A phenylalanine on a loop, with nonpolar binder side chains gathered around it, marks the site on this target, a CdiI immunity protein domain-containing protein from Micromonosporaceae. All structures and outcomes here come from computation, not experiment.

The target sequence: MRDTGRWRDCEPDALLARWSGFVESCIRGYKGDAEDYFNDLTARDGLERAMRESALAHFPELDDLRRAVLEIDEEFRRILRTDAFPRAPMDEWWNRGIVSYAGARLVEELSQTYGINIDLV

The starting minibinder, 67 residues long: MPPWWRRRSEFLDREARLLYAELLISMIRRAVERGTWNPELRAAIEEIVARAPPEEKERVLRVLASL

The two are predicted to dock like this:
């Protein structure tokens, strides 16, 4: 089972793939609800944990990881409204912001439950 | 404040920790494939897992034992 995308031959970094896939879905218009959205954000928390881990500094792959993450972050920041959740208990920019547009489920939930209005696409 | 933030320490933290373990395993396997795996890198991973929750620790230790 080689080169077919099976779990044994999965991406070498599931967190990076999850972050990339999430950002791509946000660019197209995120289709899930708020729970799905914030659950998907946890991929970025895991990447941050790795990038801040001093014991991993011996791995040359860490520099490649940082570069890949920062490229994806730039794409996300372009569509992110910062400080949408000023009372969030987390300080990370991705956790405190919200996409400026999304599909209907996220748009309606943000408006109805949290009083946050973003564009529908 | 969204309620799901309060629940992240329960279920979502466990899922994120399992994905973090997969990241560590990926880095180990790449180092082995490149021929750069060595005792210093093993010690670095062991230091990380010594502080890790049981589910992260078990997964990574199984990989280390297979080396």
């Amino acid at each position: 089972m080689r080169d077919t995308g099976r779990w044994r031959d999965c991406e070498p970094d599931a967190l990076l793939a999850r972050w990339s896939g999430f950002v791509e879905s946000c660019i197209r218009g995120y289709k899930g609800d708020a729970e799905d959205y914030f659950n998907d954000l946890t991929a970025r928390d895991g990447l941050e944990r790795a990038m801040r881990e001093s014991a991993l500094a011996h791995f040359p792959e860490l520099d490649d990881l940082r570069r890949a993450v920062l490229e994806i972050d730039e794409e996300f920041r372009r569509i992110l409204r910062t400080d949408a959740f000023p009372r969030a208990p987390m300080d990370e920019w991705w956790n405190r912001g919200i996409v400026s547009y999304a599909g209907a489920r996220l748009v309606e939930e943000l408006s109805q439950t949290y009083g946050i209005n973003i564009d529908l696409v | 404040m969204p309620p799901w933030w309060r629940r992240r320490s329960e279920f979502l933290d466990r899922e994120a920790r399992l994905l973090y373990a997969e990241l560590l395993i990926s880095m180990i396997r790449r180092a082995v494939e490149r021929g750069t795996w060595n005792p210093e890198l093993r010690a670095a991973i062991e230091e990380i897992v010594a502080r890790a929750p049981p589910e992260e620790k078990e997964r990574v230790l199984r990989v280390l034992a297979s080396l």

The binder's helices 2 and 3 meet the target around that phenylalanine, Phe59, while helix 1 lies by target Phe38. All mutations are in the binder, and each variant is built on and compared with the current lead, initially the starting design.

## Position 19

Is Leu19→Ser beneficial, detrimental or neutral? Neutral, by prediction, and it is not kept. The helix 2 leucine rests against target Leu15 and Arg18. In a shifted pose, serine instead meets target Asp9 and forms a backbone-to-backbone hydrogen bond with Cys10. New binder contacts with target Phe38 and Asn39 may offset those lost with Gly46, Ala50 and Leu65.

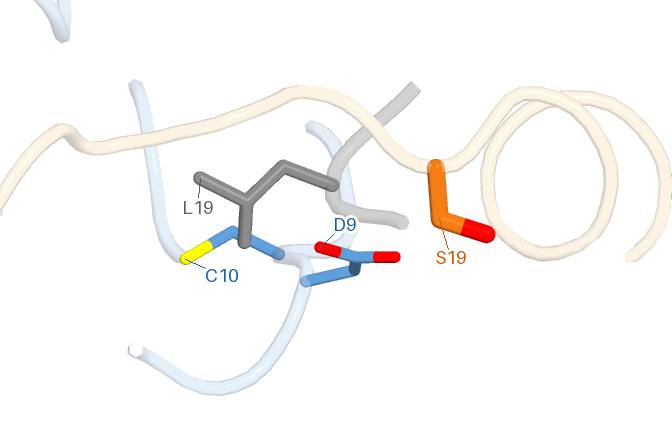
Leu19→Ser near target Asp9 and Cys10, with the old binder laid onto the new pose, the old side chain gray, the new one orange and target residues blue. Throughout, dashed lines are the polar contacts of just the one model drawn; the description keeps to bonds found in a majority of the models.

## Positions 7 and 41

Does Arg7→Tyr + Leu41→Arg enhance binding? Yes, it enhances predicted binding and becomes the current lead. On helix 3, arginine keeps leucine's contact with target Phe59, exchanges His58 for Pro60 and adds a salt bridge to Glu61. Its long stem and positive tip suit an aromatic ring beside an acid. On helix 1, tyrosine gives up a salt bridge to target Glu35 and finds no steady partner. Neither mutation is tested alone.

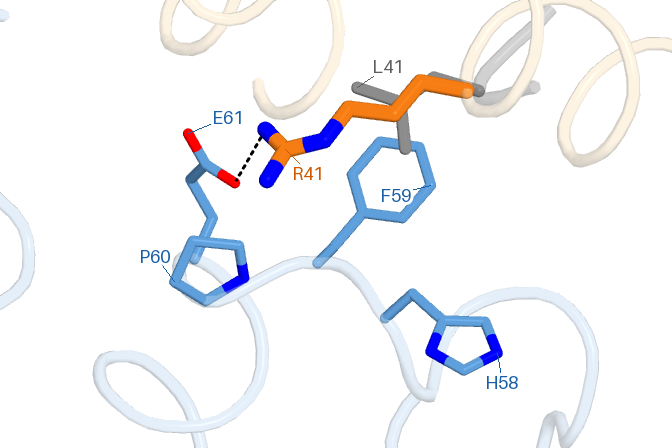
Leu41→Arg beside target His58, Phe59, Pro60 and Glu61.

## Positions 12 and 47

Is Leu12→Phe + Glu47→Asp bad news for binding? No, the prediction is neutral, and the current lead stays. Phenylalanine on helix 2 lies against target Asn39 just as leucine does, and either acid on helix 3 only grazes target Ala55.

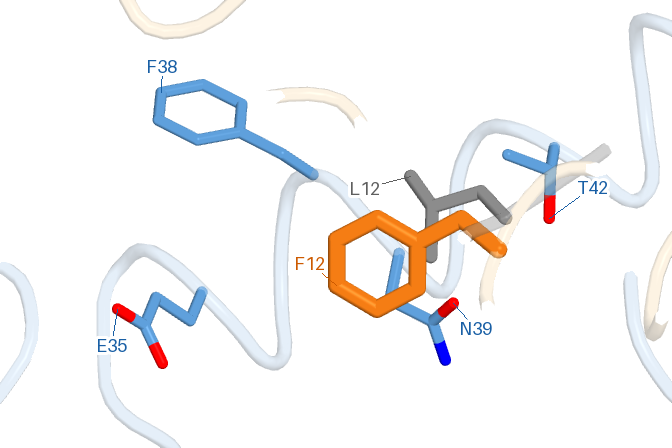
Leu12→Phe near target Phe38, Asn39 and Thr42.

## Positions 20 and 30

How does Tyr20→Ala + Arg30→His look for binding? Poor: modelled binding deteriorates sharply, and both are dropped. Alanine reaches target Gly46 but loses tyrosine's packing against Arg49 and Ala50. Histidine retains target Trp7 but loses arginine's contact with Glu61 and hydrogen bond to the Glu11 backbone. Both helix 2 side chains get shorter, and either could be responsible.

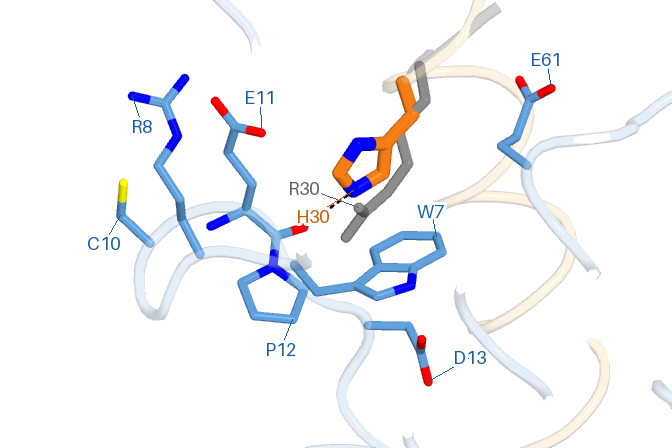
Arg30→His among target Trp7, Glu11 and Glu61.

## Position 31

Is the effect of Ala31→Met on affinity positive, negative or null? Negative, as computed, so alanine stays. This helix 2 residue goes from brushing target Glu61 to pressing against both Phe59 and Glu61. Meanwhile, binder Trp37 loses target Phe59, binder Arg41 loses Pro60, and binder Glu15 loses its salt bridge to Arg18. Methionine may crowd neighbours that already fit well.

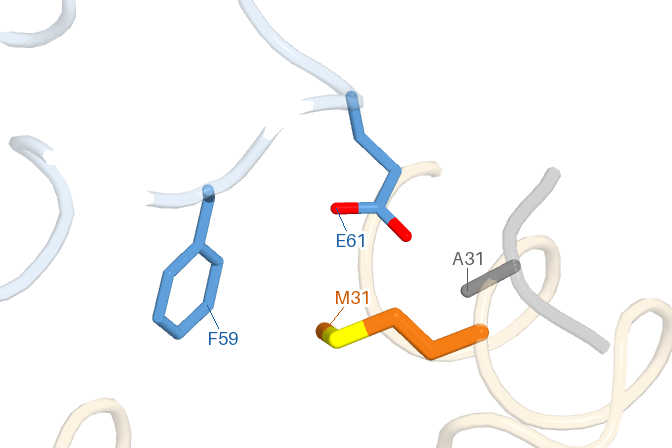
Ala31→Met beside target Phe59 and Glu61.

## Positions 1 and 4

Is the Met1→Ser + Trp4→Leu variant going to bind worse? No, it is expected to bind about equally, and it is not adopted. On helix 1, leucine keeps tryptophan's aromatic partners, target Phe38, Phe85 and Tyr114, but loses Met90 and Asn95. The terminal serine replaces packing against target Thr113 with a hydrogen bond to its backbone and also touches Tyr114, which may compensate.

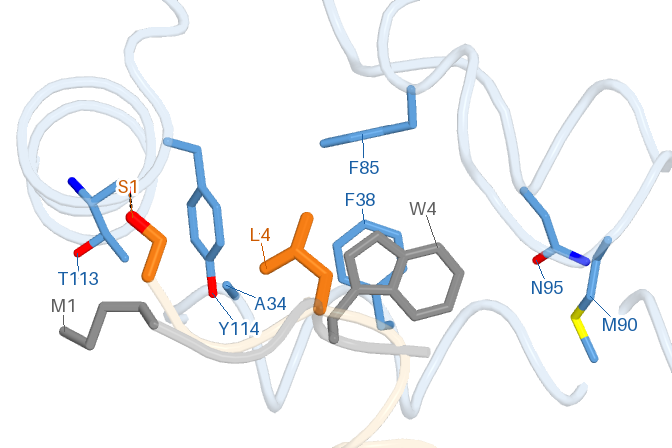
Met1→Ser + Trp4→Leu near target Phe38, Phe85, Thr113 and Tyr114.

## Position 34

Which describes Arg34→Lys: beneficial, detrimental or neutral? Strongly detrimental in the prediction, so arginine remains. From helix 2, it lies along target Glu61 and forms salt bridges with Glu61 and Asp64, whereas lysine makes no lasting contact. Charge alone appears insufficient, perhaps because spanning these acids takes arginine's longer reach and broad guanidinium group.

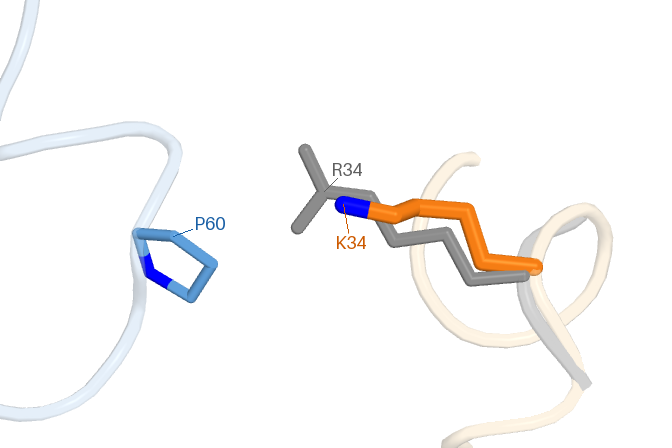
Arg34→Lys near target Pro60, with the old binder overlaid on the new pose.

## Position 20

Does Tyr20→Leu enhance binding? No, it greatly reduces predicted binding and is discarded. Leucine still meets target Ala50 but loses Arg49. The salt bridge from binder Glu56 to that arginine also disappears, as does binder Met27's contact with target Leu62. Tyrosine's flat ring may hold the arginine in place in a way a branched side chain cannot.

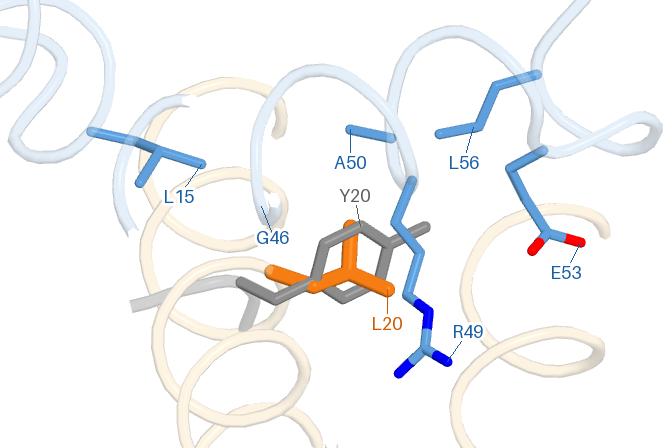
Tyr20→Leu near target Gly46, Arg49 and Ala50.

## Positions 4 and 26

Frankly, is Trp4→Phe + Ser26→Tyr bad news? Yes, modelled binding suffers badly, and neither is kept. Of tryptophan's target partners, phenylalanine retains only Phe38. On helix 2, where serine skims target Trp7 and Asp13, tyrosine presses against Pro12 and Asp13. The pose shifts, and binder Tyr20 loses target Arg49. Since leucine is tolerated at position 4 in another pairing, bulk at 26 is a plausible but unproven cause.

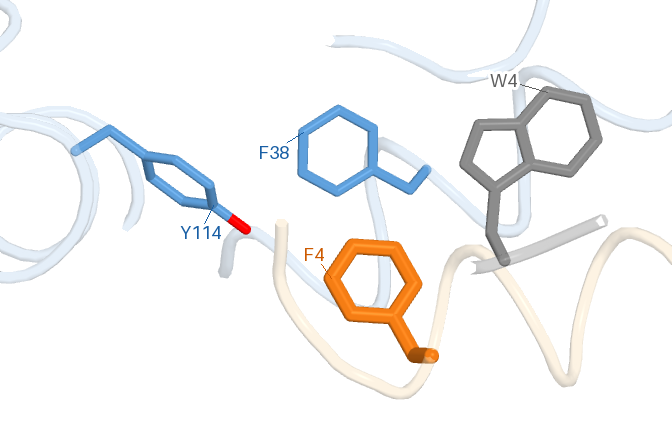
Trp4→Phe near target Phe38 and Tyr114, with the old binder overlaid on the new pose.

## Positions 27 and 48

How does Met27→Ser + Ile48→Met look? Very poor: predicted binding falls steeply, and the current lead stands. There, Met27 on helix 2 nestles among target Leu56, Phe59, Glu61 and Leu62, while Ile48 on helix 3 covers target Glu53, Ala55 and Leu56. The variant cannot be placed reliably, so its contacts are unknown, but serine would probably leave this largely nonpolar patch unfilled.

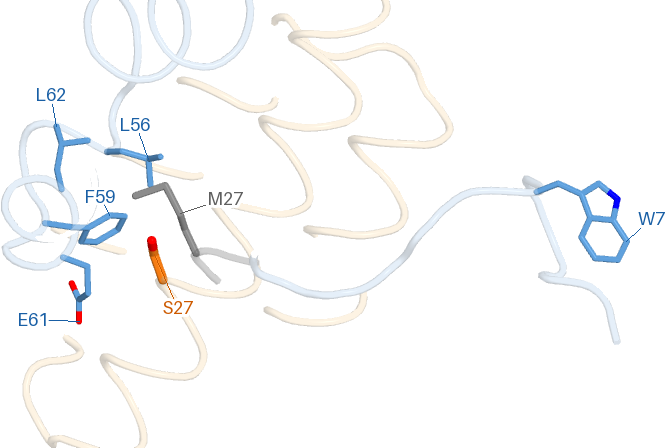
Met27→Ser with target Leu56, Phe59 and Leu62.

## Positions 27, 33 and 56

Is the effect of Met27→Glu + Glu33→Lys + Glu56→Asp on affinity positive, negative or null? Strongly negative, as computed, and all are dropped. No dependable binding arrangement emerges. Glutamate would bring charge into methionine's nonpolar surroundings, and the shorter aspartate on helix 4 might lose the salt bridge to target Arg49. Binder Glu33, on helix 2, has no steady contact to lose. The individual effects cannot be separated.

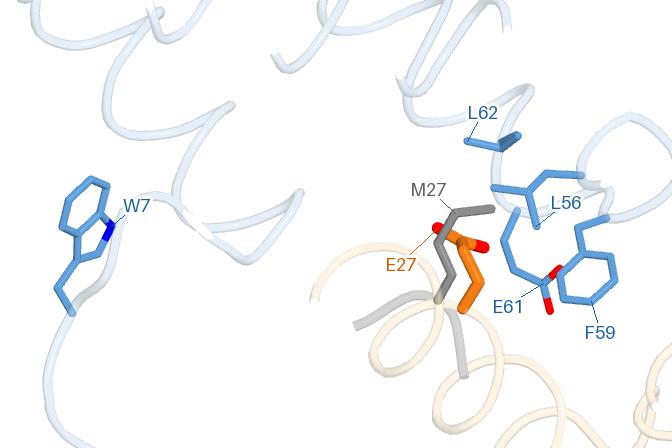
Met27→Glu with target Leu56, Phe59, Glu61 and Leu62.

## Position 5

Is Trp5→Arg going to bind the target worse? No, it is predicted to bind better and becomes the current lead. The helix 1 tryptophan lies across target Phe85 and the stretch from Arg87 to Met90, whereas arginine has no stable partner. Binder Pro2 now reaches target Ala88, and binder Pro3 meets Phe38 and Phe85, although binder Trp4 loses Met90 and Tyr114. Removing the bulky ring may let this end settle differently.

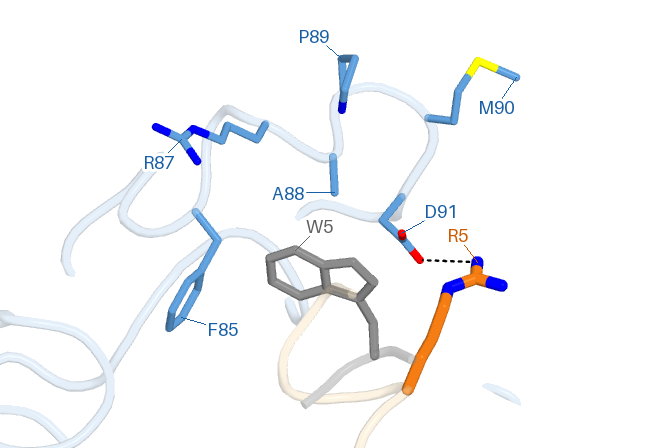
Trp5→Arg near target Phe85, Ala88, Pro89 and Met90.

## Position 41

Is Arg41→Tyr beneficial, detrimental or neutral? Highly detrimental to predicted binding, so arginine stays. Both side chains touch target Phe59 and Pro60 and hydrogen-bond to the His58 backbone. Arginine has no salt bridge here in the current lead, so the local contacts do not explain the drop. Losses elsewhere may matter: binder Arg30 leaves target Glu11, and binder Leu23 leaves target Ala50.

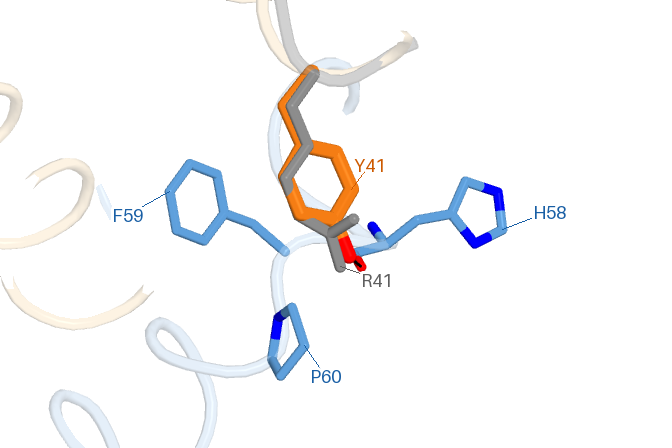
Arg41→Tyr beside target His58, Phe59 and Pro60.

## Positions 12 and 41

Does Leu12→Gln + Arg41→Tyr enhance binding? No, computed binding is much reduced, and the variant is set aside. Glutamine hydrogen-bonds to target Asn39, which leucine hardly reaches. Tyrosine keeps target Phe59 and Pro60 but loses the bond to His58, and binder Arg51 loses its salt bridge to target Glu53. Given its result alone, tyrosine is the likely liability.

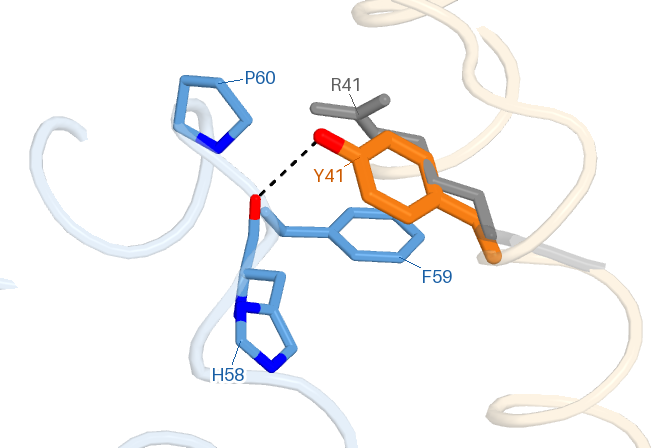
Arg41→Tyr in the paired variant, with target His58, Phe59 and Pro60.

## Positions 11, 33 and 48

Is Phe11→Arg + Glu33→Ala + Ile48→Ala bad news for binding? No, good news: predicted binding rises, and all three carry forward. Neither residue at position 11, on helix 2, steadily touches the target. Alanine at 33 removes a negative charge near target Glu11, plausibly easing repulsion. Alanine at 48 keeps target Glu53 and Leu56 but loses Ala55. Its small size may let helix 3 sit closer, since binder Ile45 gains target Leu56 and binder Glu47 gains Ala55. No single mutation can be credited.

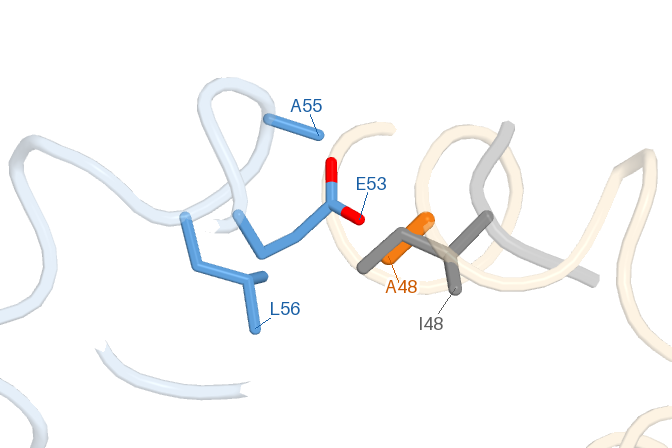
Ile48→Ala beside target Glu53, Ala55 and Leu56.

## Positions 15 and 45

How does Glu15→Arg + Ile45→Met look for binding? Promising: modelled binding improves, making this the current lead. Methionine on helix 3 keeps isoleucine's partners, target Leu56 and Phe59, and binder Trp37 regains Phe59. On helix 2, however, arginine turns a salt bridge with target Arg18 into a close pairing of like charges. The flexible methionine may fit better, but the contacts do not fully explain the gain, and neither mutation is isolated.

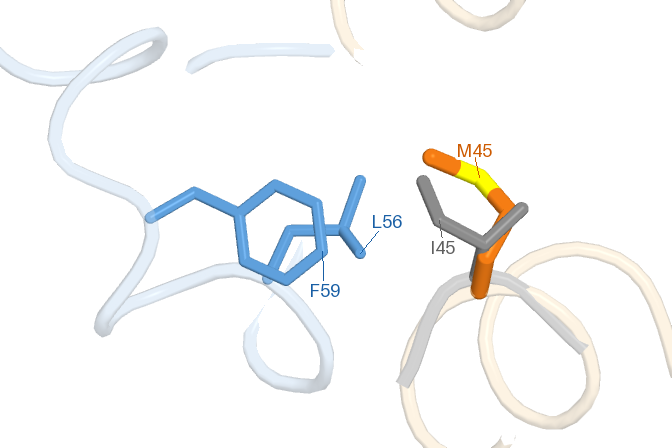
Ile45→Met beside target Leu56 and Phe59.

## The overall best

Which design comes out on top? This last variant, predicted to bind far better than the start, with a confidently modelled interface. It carries Trp5→Arg + Arg7→Tyr + Phe11→Arg + Glu15→Arg + Glu33→Ala + Leu41→Arg + Ile45→Met + Ile48→Ala.

Its sequence: MPPWRRYRSERLDRRARLLYAELLISMIRRAVARGTWNPERRAAMEEAVARAPPEEKERVLRVLASL

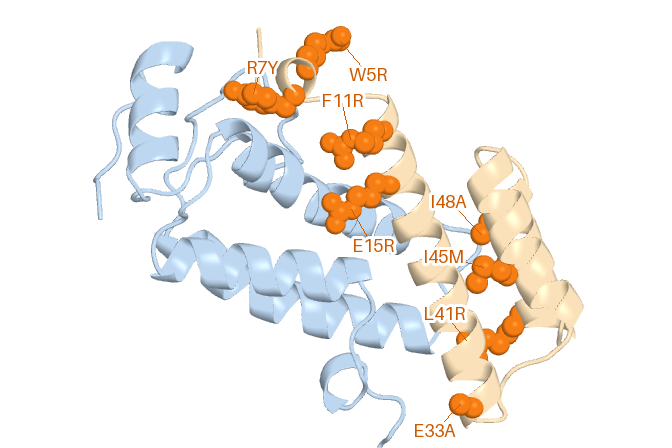
The whole final complex, with the target pale blue, the binder pale orange and side chains that differ from the start as orange spheres.

What does this target want from a binder? The predictions favor nonpolar cover for target Leu56, Phe59 and Leu62, supplied by binder Met27, Trp37 and Met45, with alanines at 44 and 48. Around that patch they favor binder arginines: at 34 for target Glu61 and Asp64, at 41 for Phe59 and Glu61, and probably at 30 for Trp7 and the Glu11 backbone. They also favor tyrosine at 20 against target Arg49, which pairs with binder Glu56. Binder Leu19 and Leu23 cover target Leu15, while Pro3 and Tyr7 of helix 1 meet target Phe38, with arginine preferred to tryptophan at 5.

The predictions argue against lysine at 34, leucine at 20, tyrosine at 41 and methionine at 31. On the weaker evidence of combined mutations, they also discourage alanine at 20, a polar or charged residue at 27, bulk at 26 and an acid at 33.